# Shaping a nanobody against bacterial ribose-5-phosphate isomerase

Our target is a bacterial ribose-5-phosphate isomerase: MGAKPRKRTTADAPVRHGHHHVYVIRLDGAVVSHKSFRDANPQHHLLKACVYVGMTGLTPEERFRQHKRGYKSGKYVQQYGERLLPHLYDRYNPMTYREAVLREKRLTAHLRSLGFGVWQN

Our starting nanobody, numbered sequentially along the chain, is: QVQLQESGGGLVQAGGSLRLSCAASGRTSSILFMGWFRQAPGKEREFVAAVAVSYGITYYADSVKGRFTISRDNAKNTVFLQMNSLKPEDTAVYYCAGIPKGSDSPSDNYPVYWGKGTQVTVSS

Every structure and outcome here is a computer prediction, with nothing measured at the bench.

## Round 1: D108→W and N109→M

We begin in the nanobody's CDR3 with D108→W and N109→M, and the pair underperforms the starting baseline by a wide margin. D108 normally forms a salt bridge with target K48, while N109 hydrogen-bonds to target R26 and the backbone of L46 through K48. The variant has no reliable pose, so we cannot trace which loss matters.

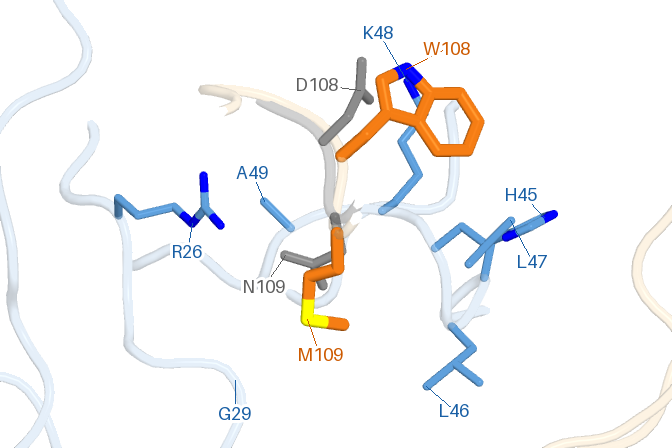
D108→W and N109→M, with old side chains gray and new ones orange, near target R26, L46, L47 and K48 in blue. Only one of the repeated predictions is pictured each time, with dashes for its possible hydrogen bonds; the text counts only contacts that most of the models share.

## Round 2: P106→D and Y110→L

Next come P106→D and Y110→L, which outperform the baseline and are both kept. The proline rests against target H87. Aspartate keeps that contact and adds packing on L85, a backbone hydrogen bond to R26 and a salt bridge with R83. Neither residue at 110 steadily touches the target, so charge pairing at 106 is a plausible explanation, though the swaps cannot be separated.

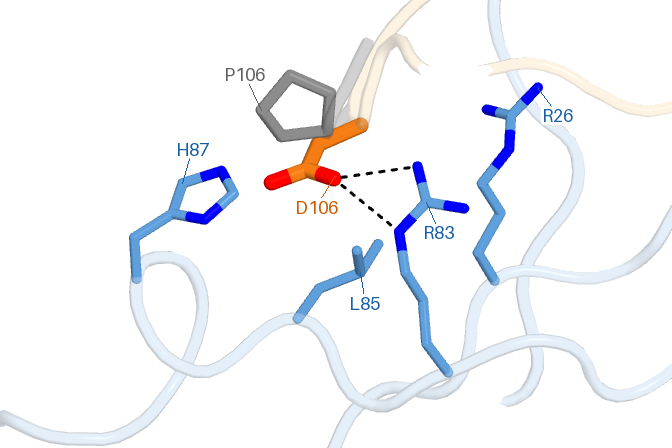
P106→D beside target R26, R83, L85 and H87.

## Round 3: Y55→E and S103→L

With Y55→E and S103→L, the design underperforms heavily. In the baseline, Y55 lies against target S33, and S103 makes a backbone hydrogen bond to target R83. Added charge at one site or bulk at the other could be responsible, but the complex is too uncertain to tell us.

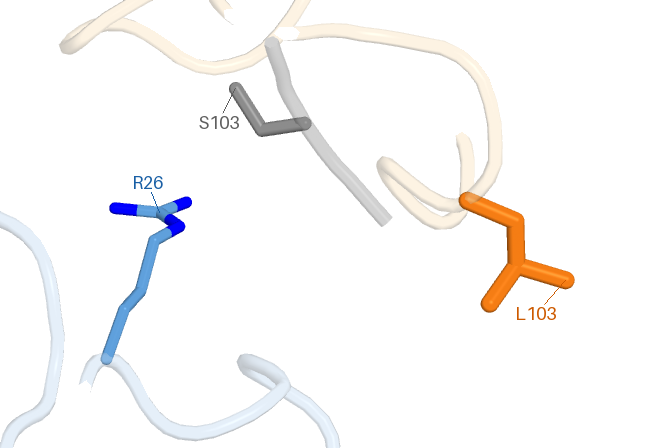
S103→L, laid onto the earlier design's pose, near target R26.

## Round 4: L32→Y and S103→A

Now take L32→Y with S103→A: this also underperforms by a long way. The binder's L32, in CDR1, sits against target G29 and A30. Tyrosine needs more room there, and alanine removes a hydroxyl at 103, but without a dependable pose we cannot blame either.

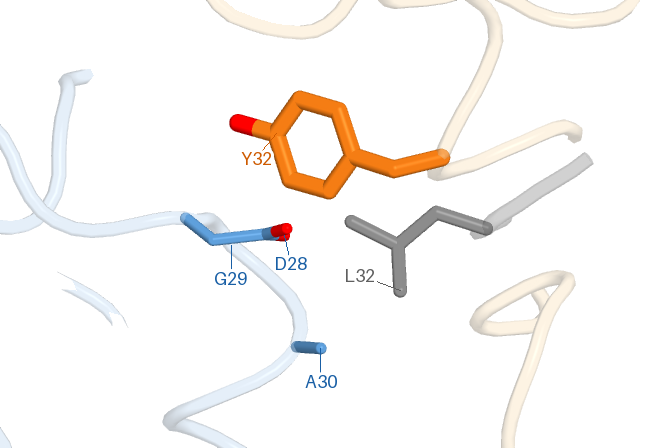
L32→Y beside target D28, G29 and A30.

## Round 5: Y55→F and D106→Y

Y55→F and D106→Y together roughly match the baseline, which stays. F55 touches target A30 as well as S33. Y106 gives up the salt bridge to target R83, but still lies against L85 and H87 and gains a hydrogen bond to H87. Perhaps one polar contact stands in for another, or F55 makes up the difference.

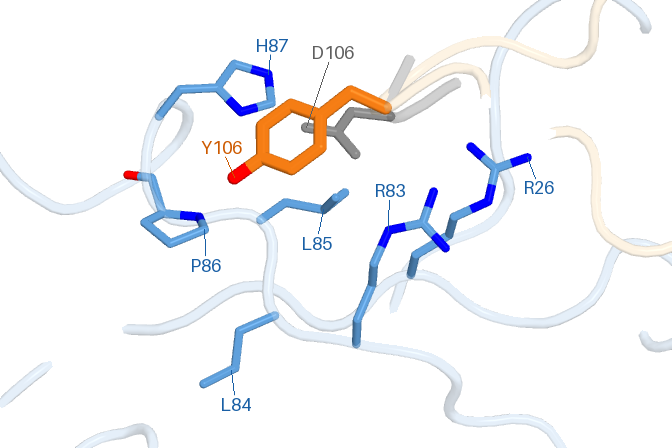
D106→Y among target R26, R83, L85 and H87.

## Round 6: A52→L and D104→P

The design carrying A52→L and D104→P outperforms the baseline and replaces it. In CDR2, alanine has no lasting target contact, whereas the longer leucine reaches target S33, although binder F33 loses target V32. P104 retains the backbone hydrogen bond to target R83. Extra packing, a stiffer CDR3 or both could explain the gain.

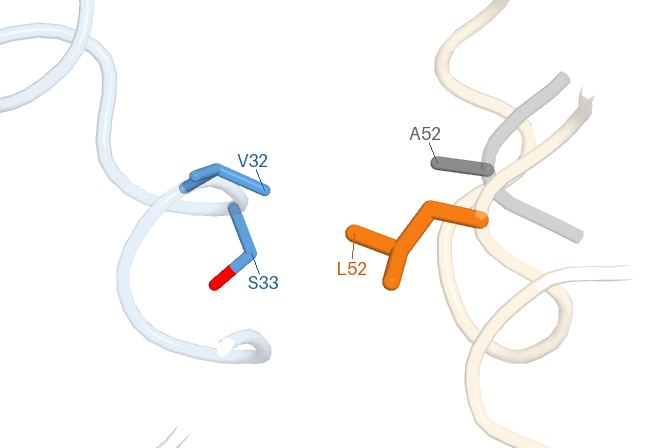
A52→L next to target V32 and S33.

## Round 7: D106→L

Here is a single swap, D106→L, and it underperforms sharply. Leucine fits against target R83, L85 and H87, but it cannot make the aspartate's salt bridge to R83 or the hydrogen bond to H87 seen in this baseline. Recall that tyrosine offers a polar contact too. We can infer that packing alone is insufficient here.

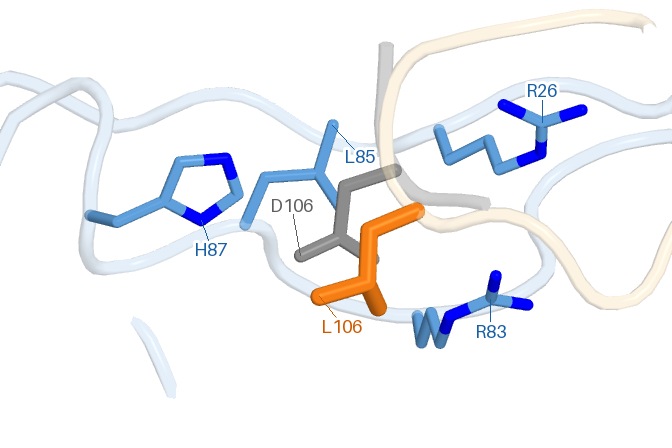
D106→L with target R26, R83, L85 and H87.

## Round 8: Y59→A and D108→P

Combining Y59→A with D108→P gives a variant that greatly underperforms. Alanine removes the ring that covers target L46, and proline removes the charge paired with target K48 while constraining the loop. Either could hurt, and no trustworthy pose emerges to distinguish them.

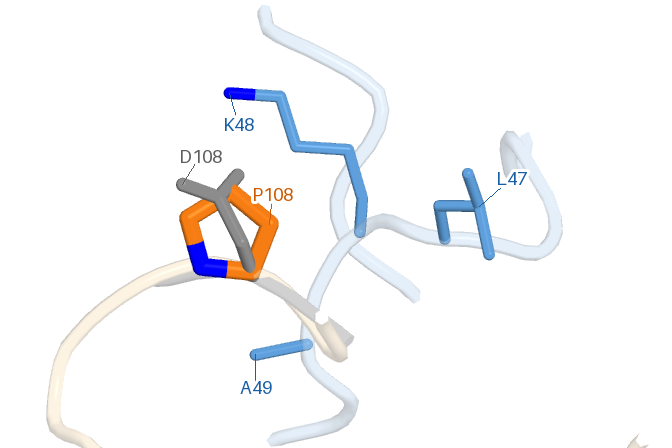
D108→P near target L47, K48 and A49.

## Round 9: I57→T and D108→W

What about I57→T with D108→W? The pair comes out about level, and we keep neither. Threonine loses the isoleucine's contacts with target S33 and R38. Tryptophan trades the salt bridge for packing against target L47 and K48, preserving the backbone hydrogen bond to R26. That salt bridge therefore looks replaceable, which casts suspicion on N109→M in round 1.

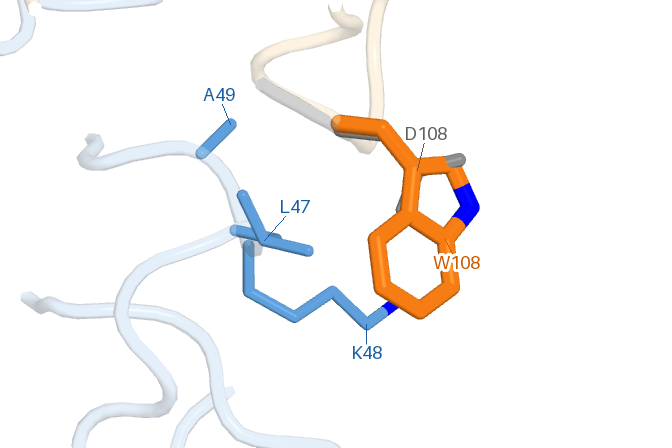
D108→W near target L47, K48 and A49.

## Round 10: Y59→H and S103→G

Y59→H and S103→G underperform the baseline severely. Histidine fails to hold the tyrosine's contact with target L46, and glycine only grazes target R26, E82 and R83. Nearby, binder P104 loses its backbone bond to R83, and binder D106 comes away from L85 and H87. Glycine may loosen the loop, though the loss at 59 could matter as much.

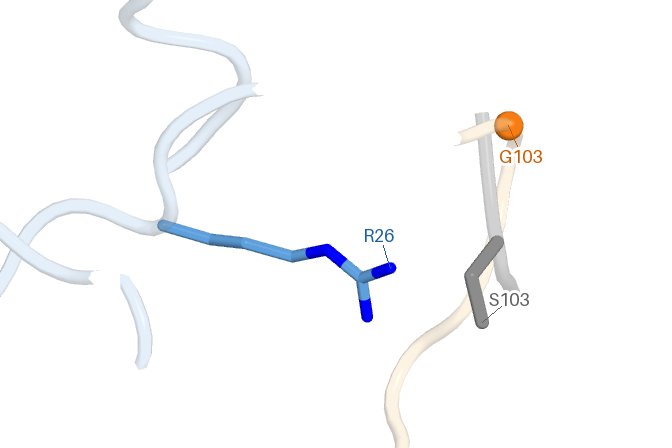
S103→G beside target R26.

## Round 11: Y55→L

On its own, Y55→L outperforms the baseline in silico, so we carry it forward. Leucine leans on target S33 just as tyrosine does. The difference lies with its neighbors: binder S54 gains a hydrogen bond to S33, while binder L52 loses touch with that serine. The smaller side chain may let CDR2 settle into a better position.

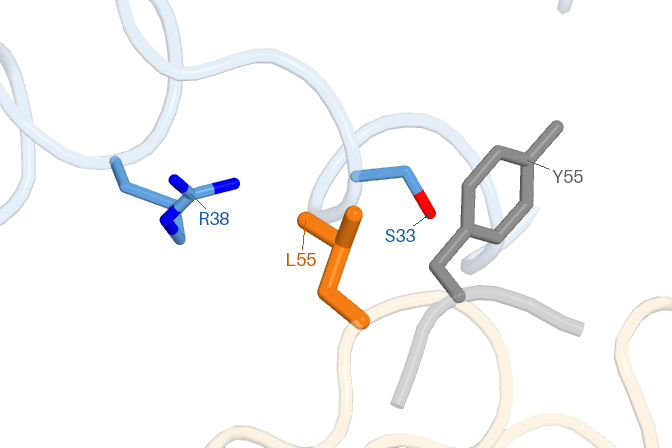
Y55→L near target S33 and R38.

## Round 12: I57→L

I57→L performs on a par with the baseline, and isoleucine stays. Both isomers rest against target R38, consistent with their similar size and chemistry. Over in CDR3, S103 gains a hydrogen bond and packing with target R26 while P104 loses its bond to target R83, with no evident net benefit.

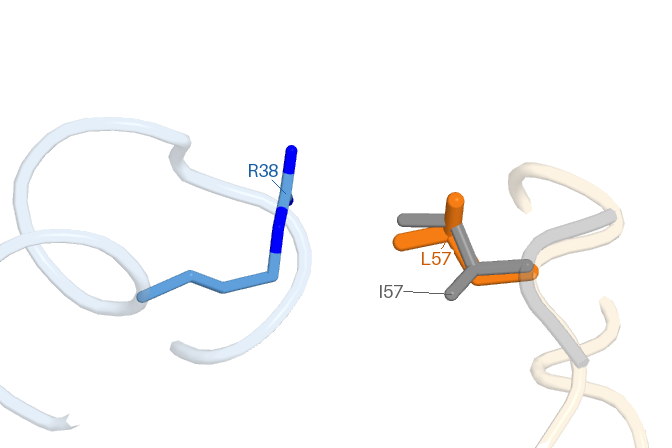
I57→L beside target R38.

## Round 13: L55→V and S103→D

When we pair L55→V with S103→D, the result underperforms by a large margin. The shorter valine only brushes target S33 and R38. D103 forms salt bridges with target R26 and R83, but also sits near the negative E82, and binder P104 loses its bond to R83. Repulsion, loop distortion or poorer packing at 55 may outweigh the new bridges.

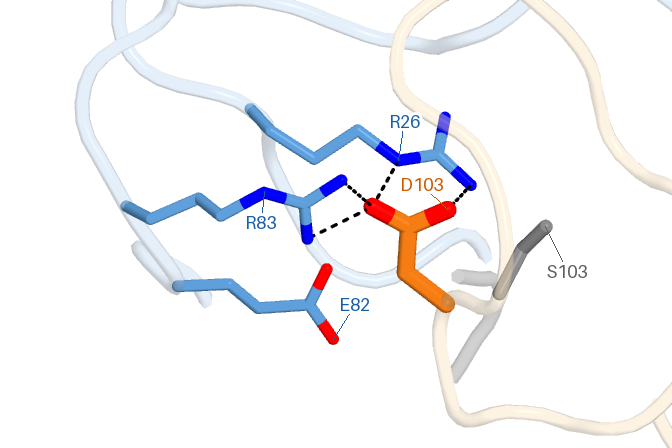
S103→D among target R26, E82 and R83.

## Round 14: F33→Y and G102→S

Now F33→Y and G102→S: together they outperform the baseline, and both are kept. Either ring at 33 lies against target L46. Glycine at 102 hardly reaches target D28 and E82, whereas serine hydrogen-bonds to both. A hydroxyl suits those acidic partners and offers the clearer explanation, although the tyrosine may contribute.

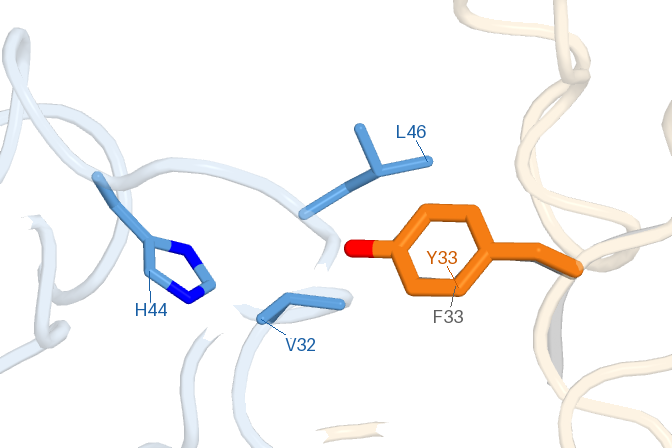
F33→Y near target V32, H44 and L46.

## Round 15: L52→D

The lone swap L52→D underperforms dramatically. In the current baseline, leucine nestles against target V32. Aspartate scarcely reaches it, and the hydrogen bond from binder S54 to target S33 disappears. A short, charged side chain seems poorly suited to this nonpolar neighbor.

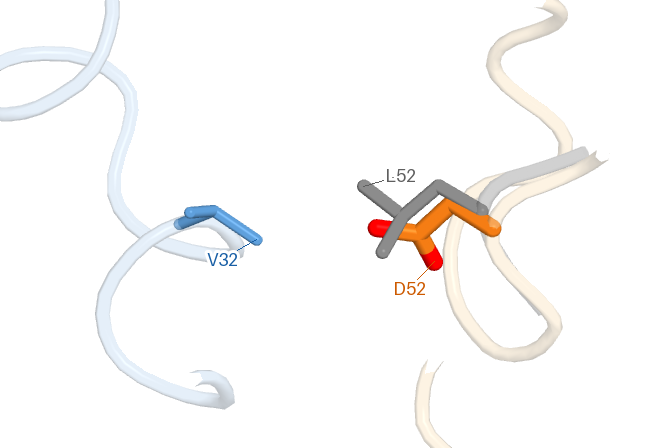
L52→D beside target V32.

## Round 16: L52→H and N109→Y

With L52→H and N109→Y, the variant falls far below the baseline. Histidine makes only glancing contact with target V32, and binder S54 again loses its bond to S33. Tyrosine touches more of the target and hydrogen-bonds to the backbone of L27, G29 and C50, but sacrifices the asparagine's bonds to R26, L46 and K48. Whichever swap is responsible, a broader footprint does not ensure a better design.

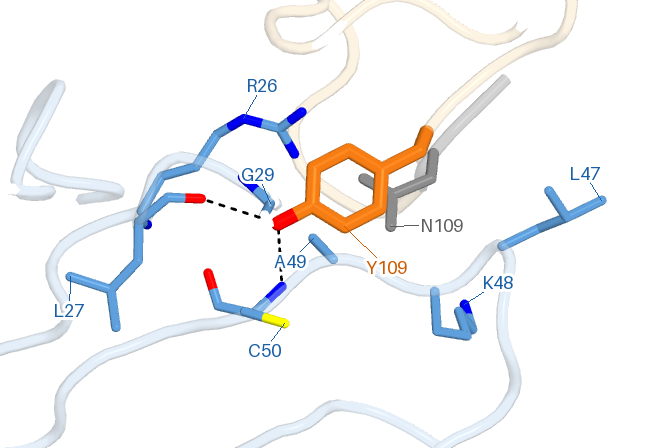
N109→Y among target R26, L27, G29, L47, K48 and C50.

## Round 17: Y33→F and D106→P

Y33→F and D106→P restore two starting residues, and the design strongly underperforms. Phenylalanine still meets target L46. Proline keeps the backbone hydrogen bond to target R26 but loses the R83 salt bridge and L85 packing. This fits a need for polarity at 106, without isolating it.

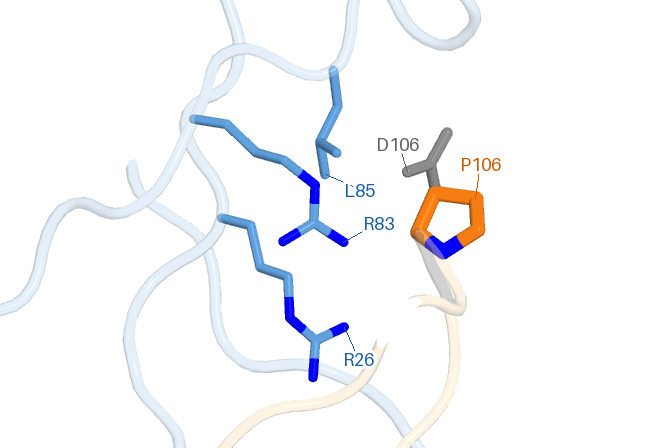
D106→P beside target R26, R83 and L85.

## What this target wants from a binder

Our best design comes from round 14 and far outperforms the start in silico, with a confidently predicted interface. It carries F33→Y, A52→L, Y55→L, G102→S, D104→P, P106→D and Y110→L.

Its sequence is: QVQLQESGGGLVQAGGSLRLSCAASGRTSSILYMGWFRQAPGKEREFVAAVLVSLGITYYADSVKGRFTISRDNAKNTVFLQMNSLKPEDTAVYYCAGIPKSSPSDSDNLPVYWGKGTQVTVSS

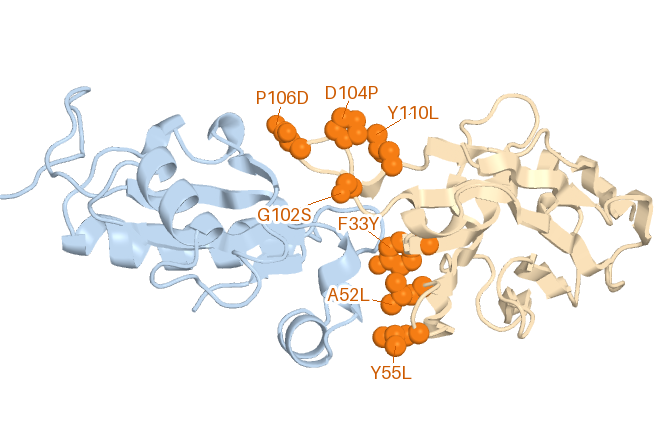
The final complex, with the target pale blue, the binder pale orange and side chains that differ from the start as orange spheres.

The predictions favor a CDR3 that lays a run of hydrogen bonds from binder residue 101 through 109, many through backbone atoms, onto target R26, G29, L47, A49 and R83. Along that stretch, they favor serine at 102 facing target D28 and E82, and a polar side chain at 106, such as aspartate against R83. They also favor leaving binder S103 and N109 alone: every replacement underperforms heavily, though always alongside a second swap.

Around that loop, the preference is mostly for nonpolar packing. The binder's Y33, F47 and Y59 gather around target L46, and its framework F37 covers target L47. Leucines at binder positions 32, 52 and 55 meet target G29, V32 and S33 respectively, with binder S54 adding a hydrogen bond to S33. Positions 57 and 108 appear more forgiving, although the pair containing proline at 108 fares badly.

The clearest things to avoid, each shown by a single swap, are aspartate at 52 and leucine at 106. The predictions favor those same two residues the other way around, with leucine against the target's valine and aspartate against its arginine.